# Side-chain replacements in a minibinder against ribosomal protein uL13

The surface covered by this binder was largely helical, with leucines, methionines and a valine in the middle, and arginines and tyrosine-bearing loops around them. It belonged to uL13, a protein of the large ribosomal subunit.

Target sequence: MTKTTQAPEIKNYVIDASGRTLGRVASEAASVLLGKKSTSFVKYRLLPVRVTIENAQKLWLSERRIKGKDYTHYTGYPGGLRTTSMSDLIEKKGISEVIRRAVDGMLPRNKLRNERMKRLTITD

Starting binder, 71 residues: SERRRRIEIFERRLRERAEEFAETGDEELFDIMFYLLFAAVEDYDEEARDYERIYRRYLRMAREARRRRNQ

Predicted starting complex, target first:
């Protein structure tokens, strides 16, 4: 072993998004970032892992939910409810950001979340 | 029951995001709550009504909590 391996080697896991649903891809990424592929569950420790999600533009999206669902959310102003659809969010944010934010929502709310999110790379 | 467990995990995630919004005012947290809903219903369509009901509950809760803080 060279001196460069005295620090923990960061293992990169690759997840192919093509033909898969948002929830399954995001859940798998979150699981890897939390170390659930090992025998130790390390919710409060940053593991030496990195995740790359590939083919984000090929994510499977249900036509029914893309076109058929509007959701109300709060804008922070009095009377400021707005309607959002998945198609509007994808157009506004891009599919990679949608995936990133879904993973973010699946991680525990603690000090490590920002660093775990830095370990996530999403490519088209 | 795995169904009950999945719904409990979803609700906890929604609650945490709603609480974070109440503390920070970061409106992007509502988008994250929607992304979580979308992920759940795409994975488990037969449970979609439960996920949607929980989503609407926590969306309303987050709005009300933030309004009280702005008073």
């Amino acid at each position: 072993m060279t001196k460069t391996t005295q620090a923990p080697e960061i293992k990169n896991y690759v997840i192919d998004a093509s033909g898969r649903t948002l929830g399954r891809v995001a859940s798998e990424a979150a699981s890897v970032l939390l170390g659930k592929k090992s025998t130790s569950f390390v919710k409060y420790r940053l593991l030496p892992v990195r995740v790359t999600i590939e083919n984000a533009q090929k994510l499977w999206l249900s036509e029914r939910r893309i076109k058929g669902k509007d959701y109300t959310h709060y804008t922070g102003y009095p009377g400021g409810l707005r309607t959002t659809s998945m198609s509007d969010l994808i157009e506004k944010k891009g599919i990679s950001e949608v995936i990133r934010r879904a993973v973010d929502g699946m991680l525990p709310r603690n000090k490590l979340r920002n660093e775990r999110m830095k370990r996530l790379t999403i490519t088209d | 029951s795995e169904r009950r467990r999945r719904i409990e995990i979803f609700e906890r995630r929604l609650r945490e995001r709603a609480e974070e919004f109440a503390e920070t005012g970061d409106e992007e947290l509502f988008d994250i709550m929607f992304y979580l809903l979308f992920a759940a219903v795409e994975d488990y369509d037969e449970e979609a009504r439960d996920y949607e009901r929980i989503y609407r509950r926590y969306l309303r809760m987050a709005r009300e909590a933030r309004r009280r803080r702005n008073q």

Every structure and binding effect described here was computed rather than measured.

The binder's second helix lay across target L22, M86, L89, V98 and M106. Its first helix reached target R109 and R113, and its third met the loop around target Y74. Each trial made replacements in the running best, which was initially the starting binder.

## Trial 1: E to W at position 42

Binder E42 formed a salt bridge with target R65. Against the running best, the tryptophan variant lost heavily on predicted affinity. It could not be placed on the target with confidence, so we can only guess that the large ring was hard to accommodate.

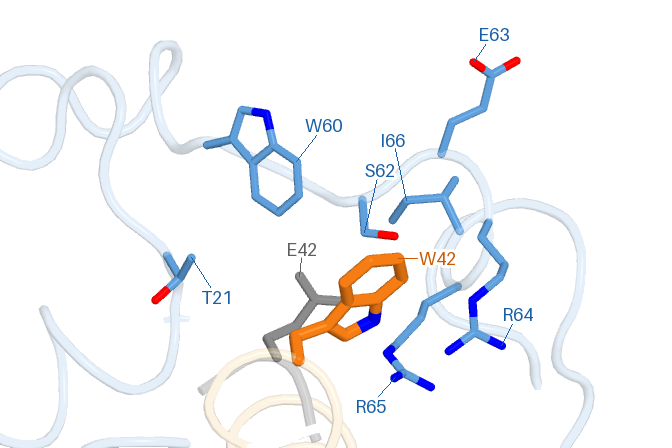
E to W at position 42, overlaid on the earlier pose, with the old side chain gray, the new orange, and target residues including W60 and R65 blue. Throughout, dashed lines are the polar contacts of just the one model drawn; only those that persist from model to model count as bonds in the text.

## Trial 2: R to L at position 63

Binder R63, on the third helix, rested against target Y74 and L81. Leucine, when placed in the running best, shifted predicted binding very favorably and was carried forward. It kept both partners, while binder F34 reached target T84 and binder R66 hydrogen-bonded to target Y74. An uncharged, greasy side chain probably suited this nonpolar patch better.

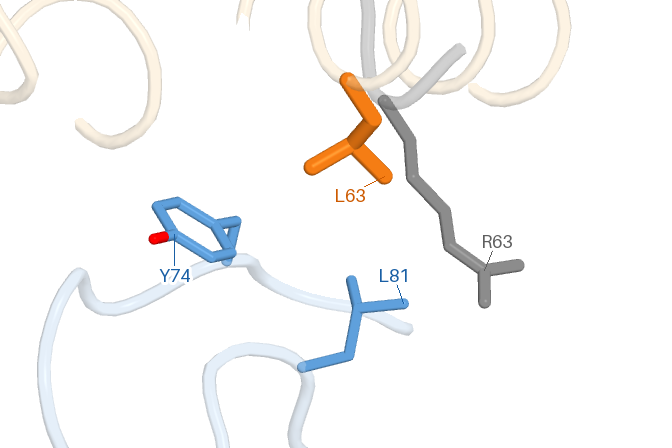
R to L at position 63, beside target Y74 and L81.

## Trial 3: D to R at position 31

Binder D31, on the second helix, hydrogen-bonded to target H73. Next to the running best, the arginine variant was predicted to bind far worse. The binder sat differently, with R31 only grazing target L81 and T84. A long, positive side chain apparently could not stand in for the short acid.

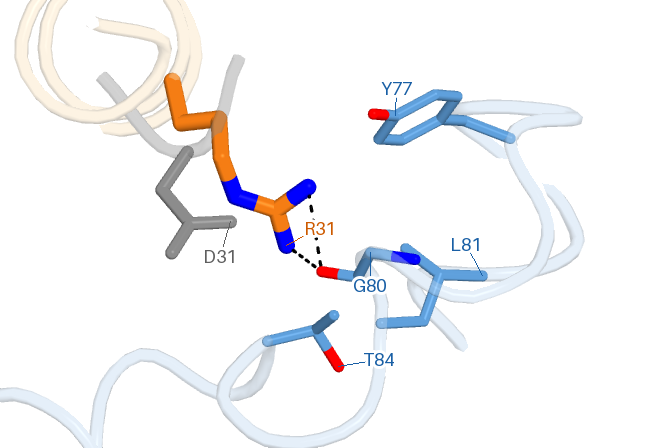
D to R at position 31, with the old binder overlaid on the new pose, near target L81 and T84.

## Trial 4: E to D at position 27 and L to A at position 37

On the second helix, binder E27 skimmed target Y74 and G76, and binder L37 leaned on target Y71. Taken as a whole, the variant was expected to bind much less tightly than the running best. No reliable pose emerged. Losing the leucine's bulk was a plausible cause, but neither replacement was tested alone.

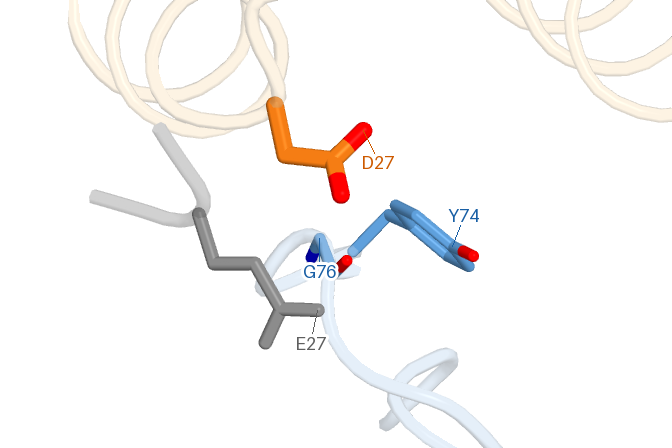
E to D at position 27, with target Y74 and G76.

## Trial 5: D to H at position 31 and V to L at position 41

Binder D31 had its hydrogen bond to target H73, and binder V41 touched target R65. Against the running best, this variant lost by a wide margin on computed affinity. Its placement was uncertain. A second setback on removing D31 suggested that the aspartate mattered, although the larger leucine could also have contributed.

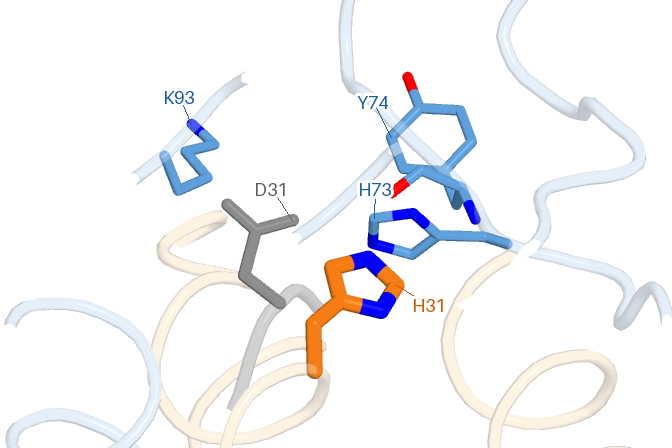
D to H at position 31, overlaid on the earlier pose, near target H73, Y74 and K93.

## Trial 6: A to T at position 39

Binder A39, on the second helix, sat against target L22. Putting threonine into the running best shifted modelled binding unfavorably. T39 touched target L22, G23 and M106, but binder D43 lost its hold on target G23, and binder F34 left target T84. The branched side chain may have crowded a spot sized for alanine.

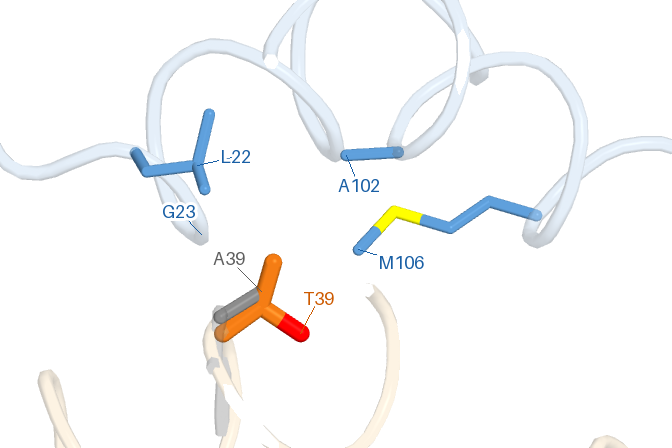
A to T at position 39, among target L22, G23, A102 and M106.

## Trial 7: Y to I at position 35 and F to Y at position 38

Midway along the second helix, binder Y35 contacted target L89, V98, R101 and A102, and binder F38 contacted target M86. Next to the running best, the variant was predicted to bind far better, and both replacements were carried forward.

I35 kept the same partners, and Y38 added target R65. Binder R17 gained hydrogen bonds to the target backbone at D104 and L107, although binder F30 and D43 let go of target Y74 and G23, respectively. Perhaps the smaller isoleucine let the helix settle, or tyrosine suited the neighboring arginine; the credit could not be divided.

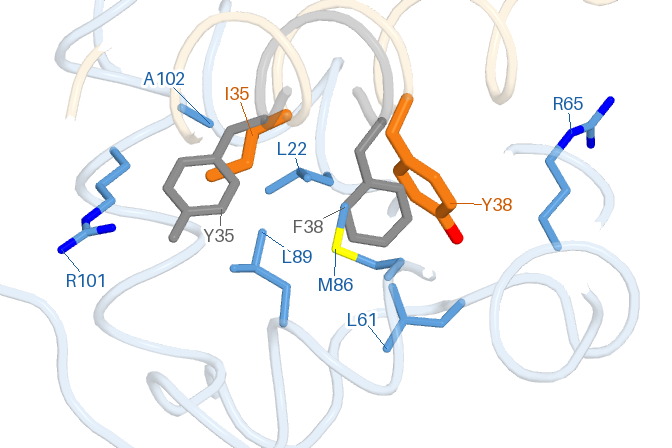
Y to I at position 35 and F to Y at position 38, with target R65, M86, L89 and R101.

## Trial 8: E to S at position 28 and D to L at position 45

Binder E28 paired with target R101, and binder D45, in a loop, with target R65. Taken as a whole, the variant looked likely, by prediction, to bind about as tightly as the running best, which stayed in place. S28 merely brushed target R101, and L45 target K67. Both salt bridges seemed dispensable, perhaps because water competed for these charges.

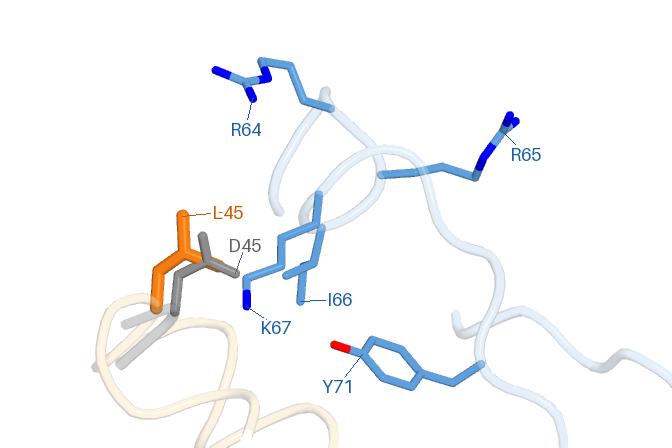
D to L at position 45, near target R64, R65 and K67.

## Trial 9: L to I at position 29 and E to T at position 42

Binder L29 had no lasting target contact, while binder E42 now touched target T21 and W60 and hydrogen-bonded to the backbone of target S62. Against the running best, the variant roughly tied on predicted affinity. I29 stayed uninvolved, and T42 kept only target T21. Binder Y38 picked up a bond to target S62, possibly compensating.

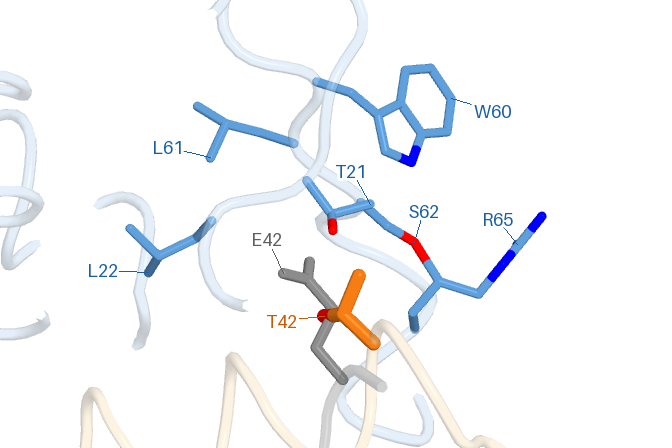
E to T at position 42, with target T21, W60 and S62.

## Trial 10: E to M at position 52 and R to W at position 66

On the third helix, binder E52 scarcely reached target Y71, and binder R66 bonded to the backbone of target G76. These replacements, placed in the running best, left computed binding about where it was. M52 settled against target Y71, and W66 against target Y77 and P78. Contacts lost by binder A39, D43 and L59 may have offset those gains.

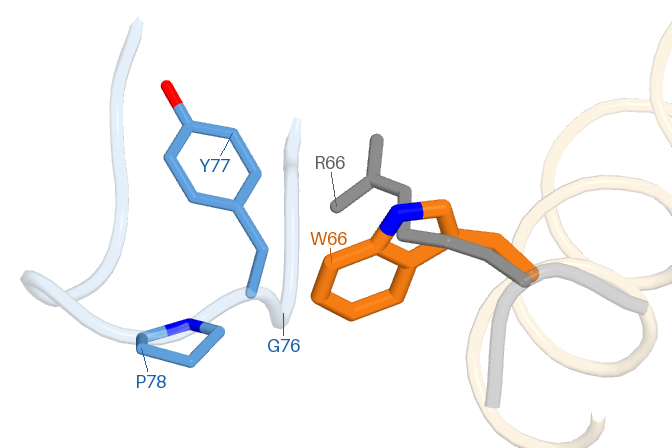
R to W at position 66, beside target G76, Y77 and P78.

## Trial 11: E to D at position 28

Binder E28 made its salt bridge with target R101 close to the negative charge of target E97. Next to the running best, the aspartate variant was predicted to bind about equally well. D28 preserved the bridge, suggesting that either length of acid could reach.

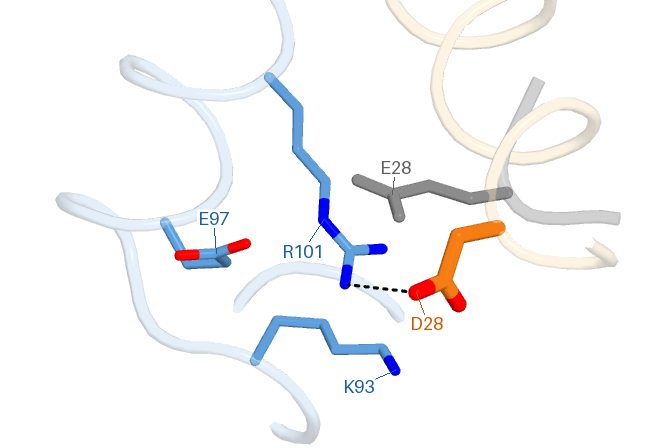
E to D at position 28, with target K93, E97 and R101.

## Trial 12: E to D at position 16 and F to Y at position 34

Binder E16 lay against target R109, and binder F34 among target Y71, H73, S85, M86 and L89. Taken together, the replacements were expected to give about the same affinity as the running best. D16 hardly reached target R109. Y34 lost target H73 but hydrogen-bonded to the backbone of target M86, so its ring probably did much the same job.

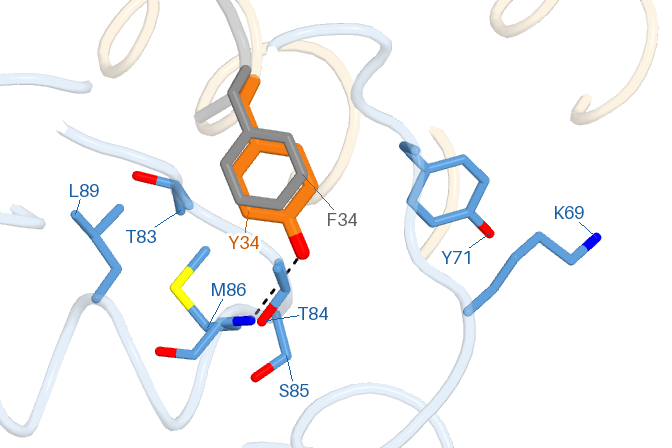
F to Y at position 34, among target Y71, S85, M86 and L89.

## Trial 13: E to R at position 20

Binder E20, on the first helix, touched target R109 and formed a salt bridge with target R113. Against the running best, the arginine variant came out about level on modelled affinity. The bridge disappeared, and R20 brought a like charge near target R109. The contacts did not explain this tolerance.

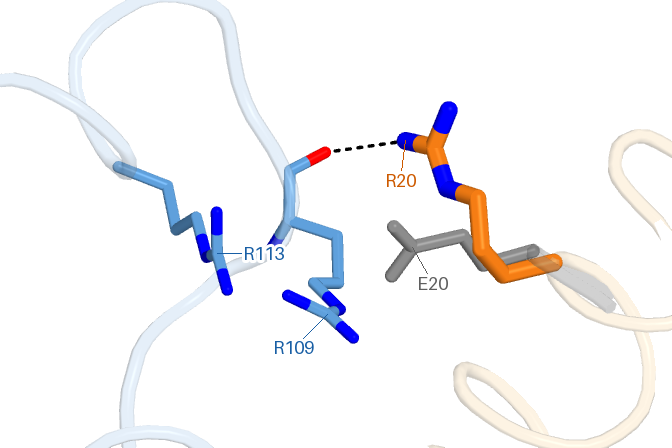
E to R at position 20, near target R109 and R113.

## Trial 14: E to Q at position 16 and E to V at position 42

Binder E16 contacted target R109, and binder E42 contacted target T21, W60 and S62. Placed in the running best, the pair shifted predicted binding very unfavorably. The binder moved: Q16 only skimmed the target, V42 kept just target T21, and binder I35 lost target L89. Since similarly sized threonine had been tolerated at position 42, polarity there may have mattered, but the glutamine could not be ruled out.

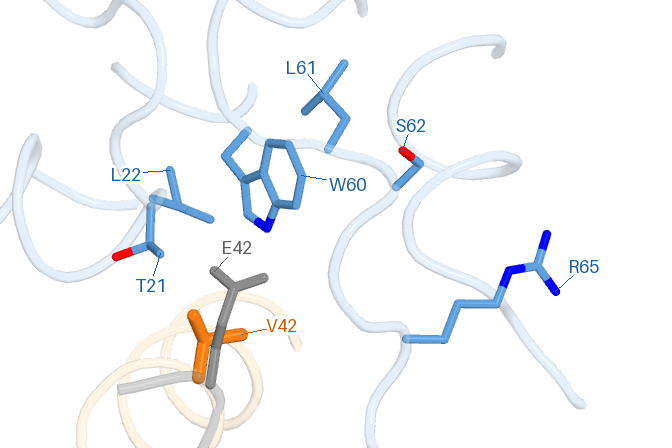
E to V at position 42, with target T21, W60 and S62.

## Trial 15: R to K at position 17 and F to Y at position 34

Binder R17 hydrogen-bonded to the target backbone at D104, G105 and L107, while binder F34 sat by target Y71 and M86. Next to the running best, the variant was computed to bind about as well. K17 still touched target G105 but lost those bonds, while Y34 bonded to the backbone of target T84 and M86. Either the changes balanced, or neither mattered much.

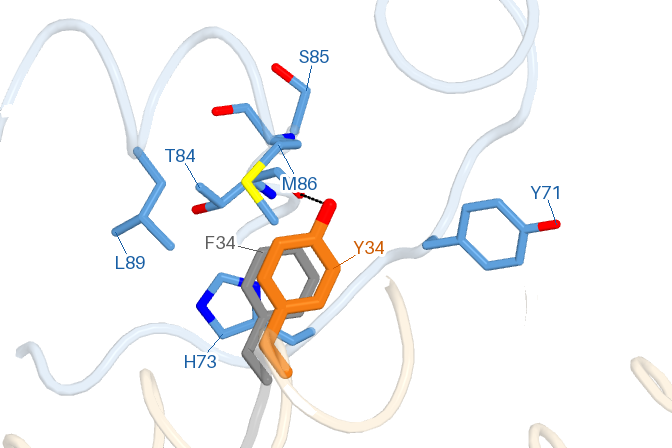
F to Y at position 34, with target Y71, T84 and M86.

## Trial 16: L to S at position 36

Binder L36, on the second helix, covered target G105 and M106. Taken alone, the serine variant was expected to bind far less tightly than the running best. The binder adopted another pose, in which S36 found no consistent partner. Glycine leaves a hollow on a helix surface, and serine was probably too small and polar to fill it.

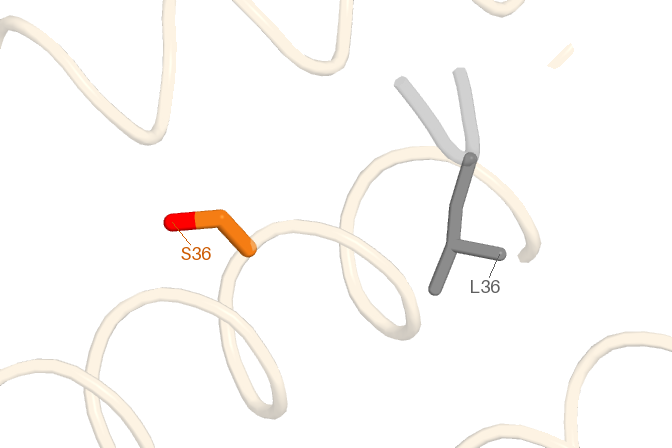
L to S at position 36, with the old binder overlaid on the new pose and no target residue near enough to draw.

## Trial 17: E to D at position 16

Binder E16, resting on target R109, was now replaced by itself. Against the running best, the aspartate variant essentially tied on predicted affinity. As in trial 12, D16 only grazed target R109, and binder R17 lost its bonds to target D104 and L107. These contacts apparently contributed little.

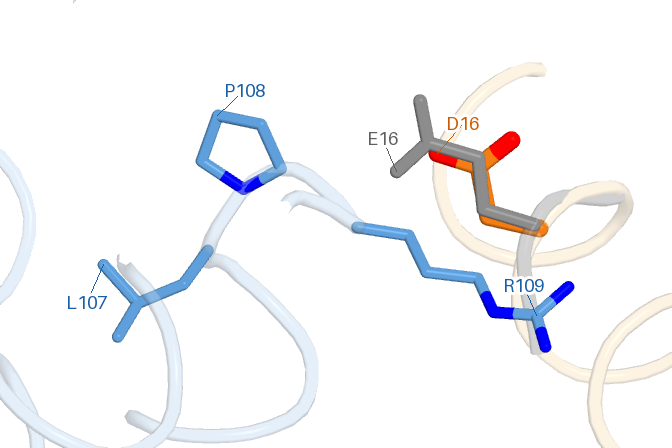
E to D at position 16, near target L107, P108 and R109.

## Trial 18: L to Q at position 36

Binder L36 lay over target G105 and M106. Glutamine, when placed in the running best, shifted computed binding sharply for the worse. Q36 touched target G105 and hydrogen-bonded to its backbone, but lost target M106. Together with the serine result, this suggested a need for nonpolar packing that a hydrogen bond could not meet.

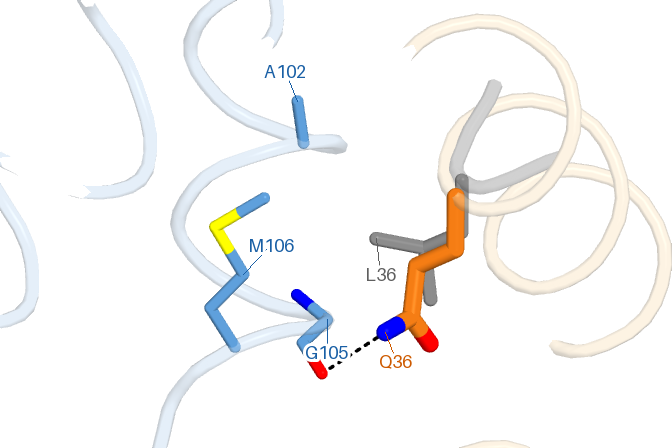
L to Q at position 36, with target A102, G105 and M106.

## Trial 19: F to Y at position 34 and D to P at position 45

Binder F34 nestled between target Y71 and L89, and binder D45 paired with target R65. Next to the running best, the variant was predicted to bind about equally well. Y34 bonded to the backbone of target Y71 and M86, while P45 made only glancing contact with target R64 and R65. The loop's salt bridge again appeared optional.

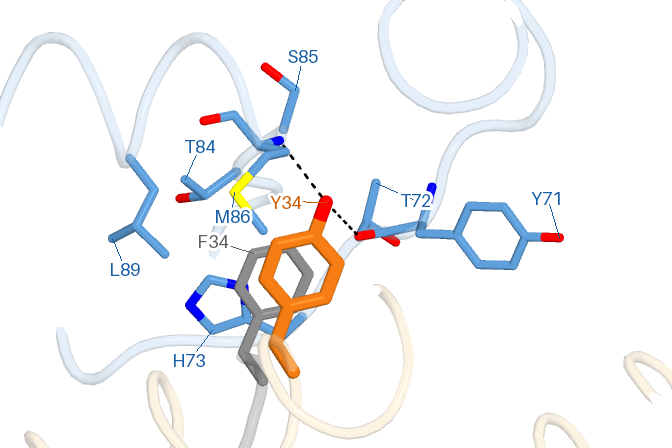
F to Y at position 34, among target Y71, H73 and M86.

## The overall best design

The best design came from trial 7 and carried R to L at position 63, Y to I at position 35 and F to Y at position 38. It was predicted to bind far better than the start, with a confidently modelled interface.

Final sequence: SERRRRIEIFERRLRERAEEFAETGDEELFDIMFILLYAAVEDYDEEARDYERIYRRYLRMALEARRRRNQ

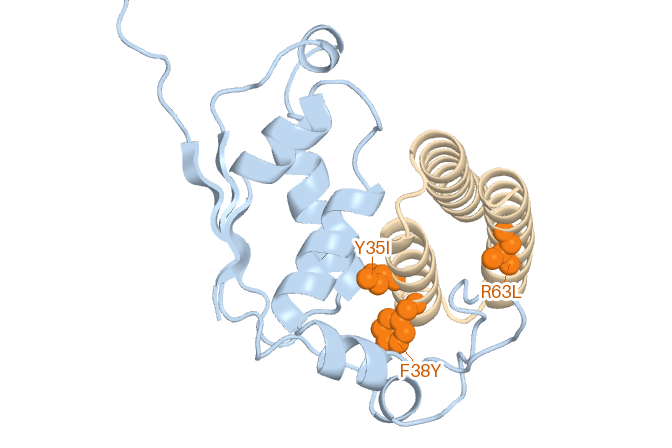
The final complex, with the target pale blue, the binder pale orange, and side chains that differ from the start as orange spheres.

## What this target wanted from a binder

The predictions favored a nonpolar face on the binder's second helix: leucine at position 36 over target G105 and M106, phenylalanine or tyrosine at 34, and isoleucine at 35 together with tyrosine at 38. Alanine suited position 39 better than threonine. On the third helix, they favored leucine over arginine at 63, against target Y74.

Among polar binder positions, they favored keeping aspartate at 31, which paired with target R101 in the final design, and glutamate or possibly threonine at 42. Binder positions 16, 17, 20, 28, 45, 52 and 66 each tolerated a replacement without gain, so an extra salt bridge or hydrogen bond was a poor guide to predicted affinity.

The choices to avoid, by these predictions, were a polar residue at 36, arginine at 31, tryptophan at 42 and added bulk at 39. Aspartate at 27, alanine at 37, histidine at 31, leucine at 41, glutamine at 16 and valine at 42 remained suspect, having been tried only in pairs that fared poorly.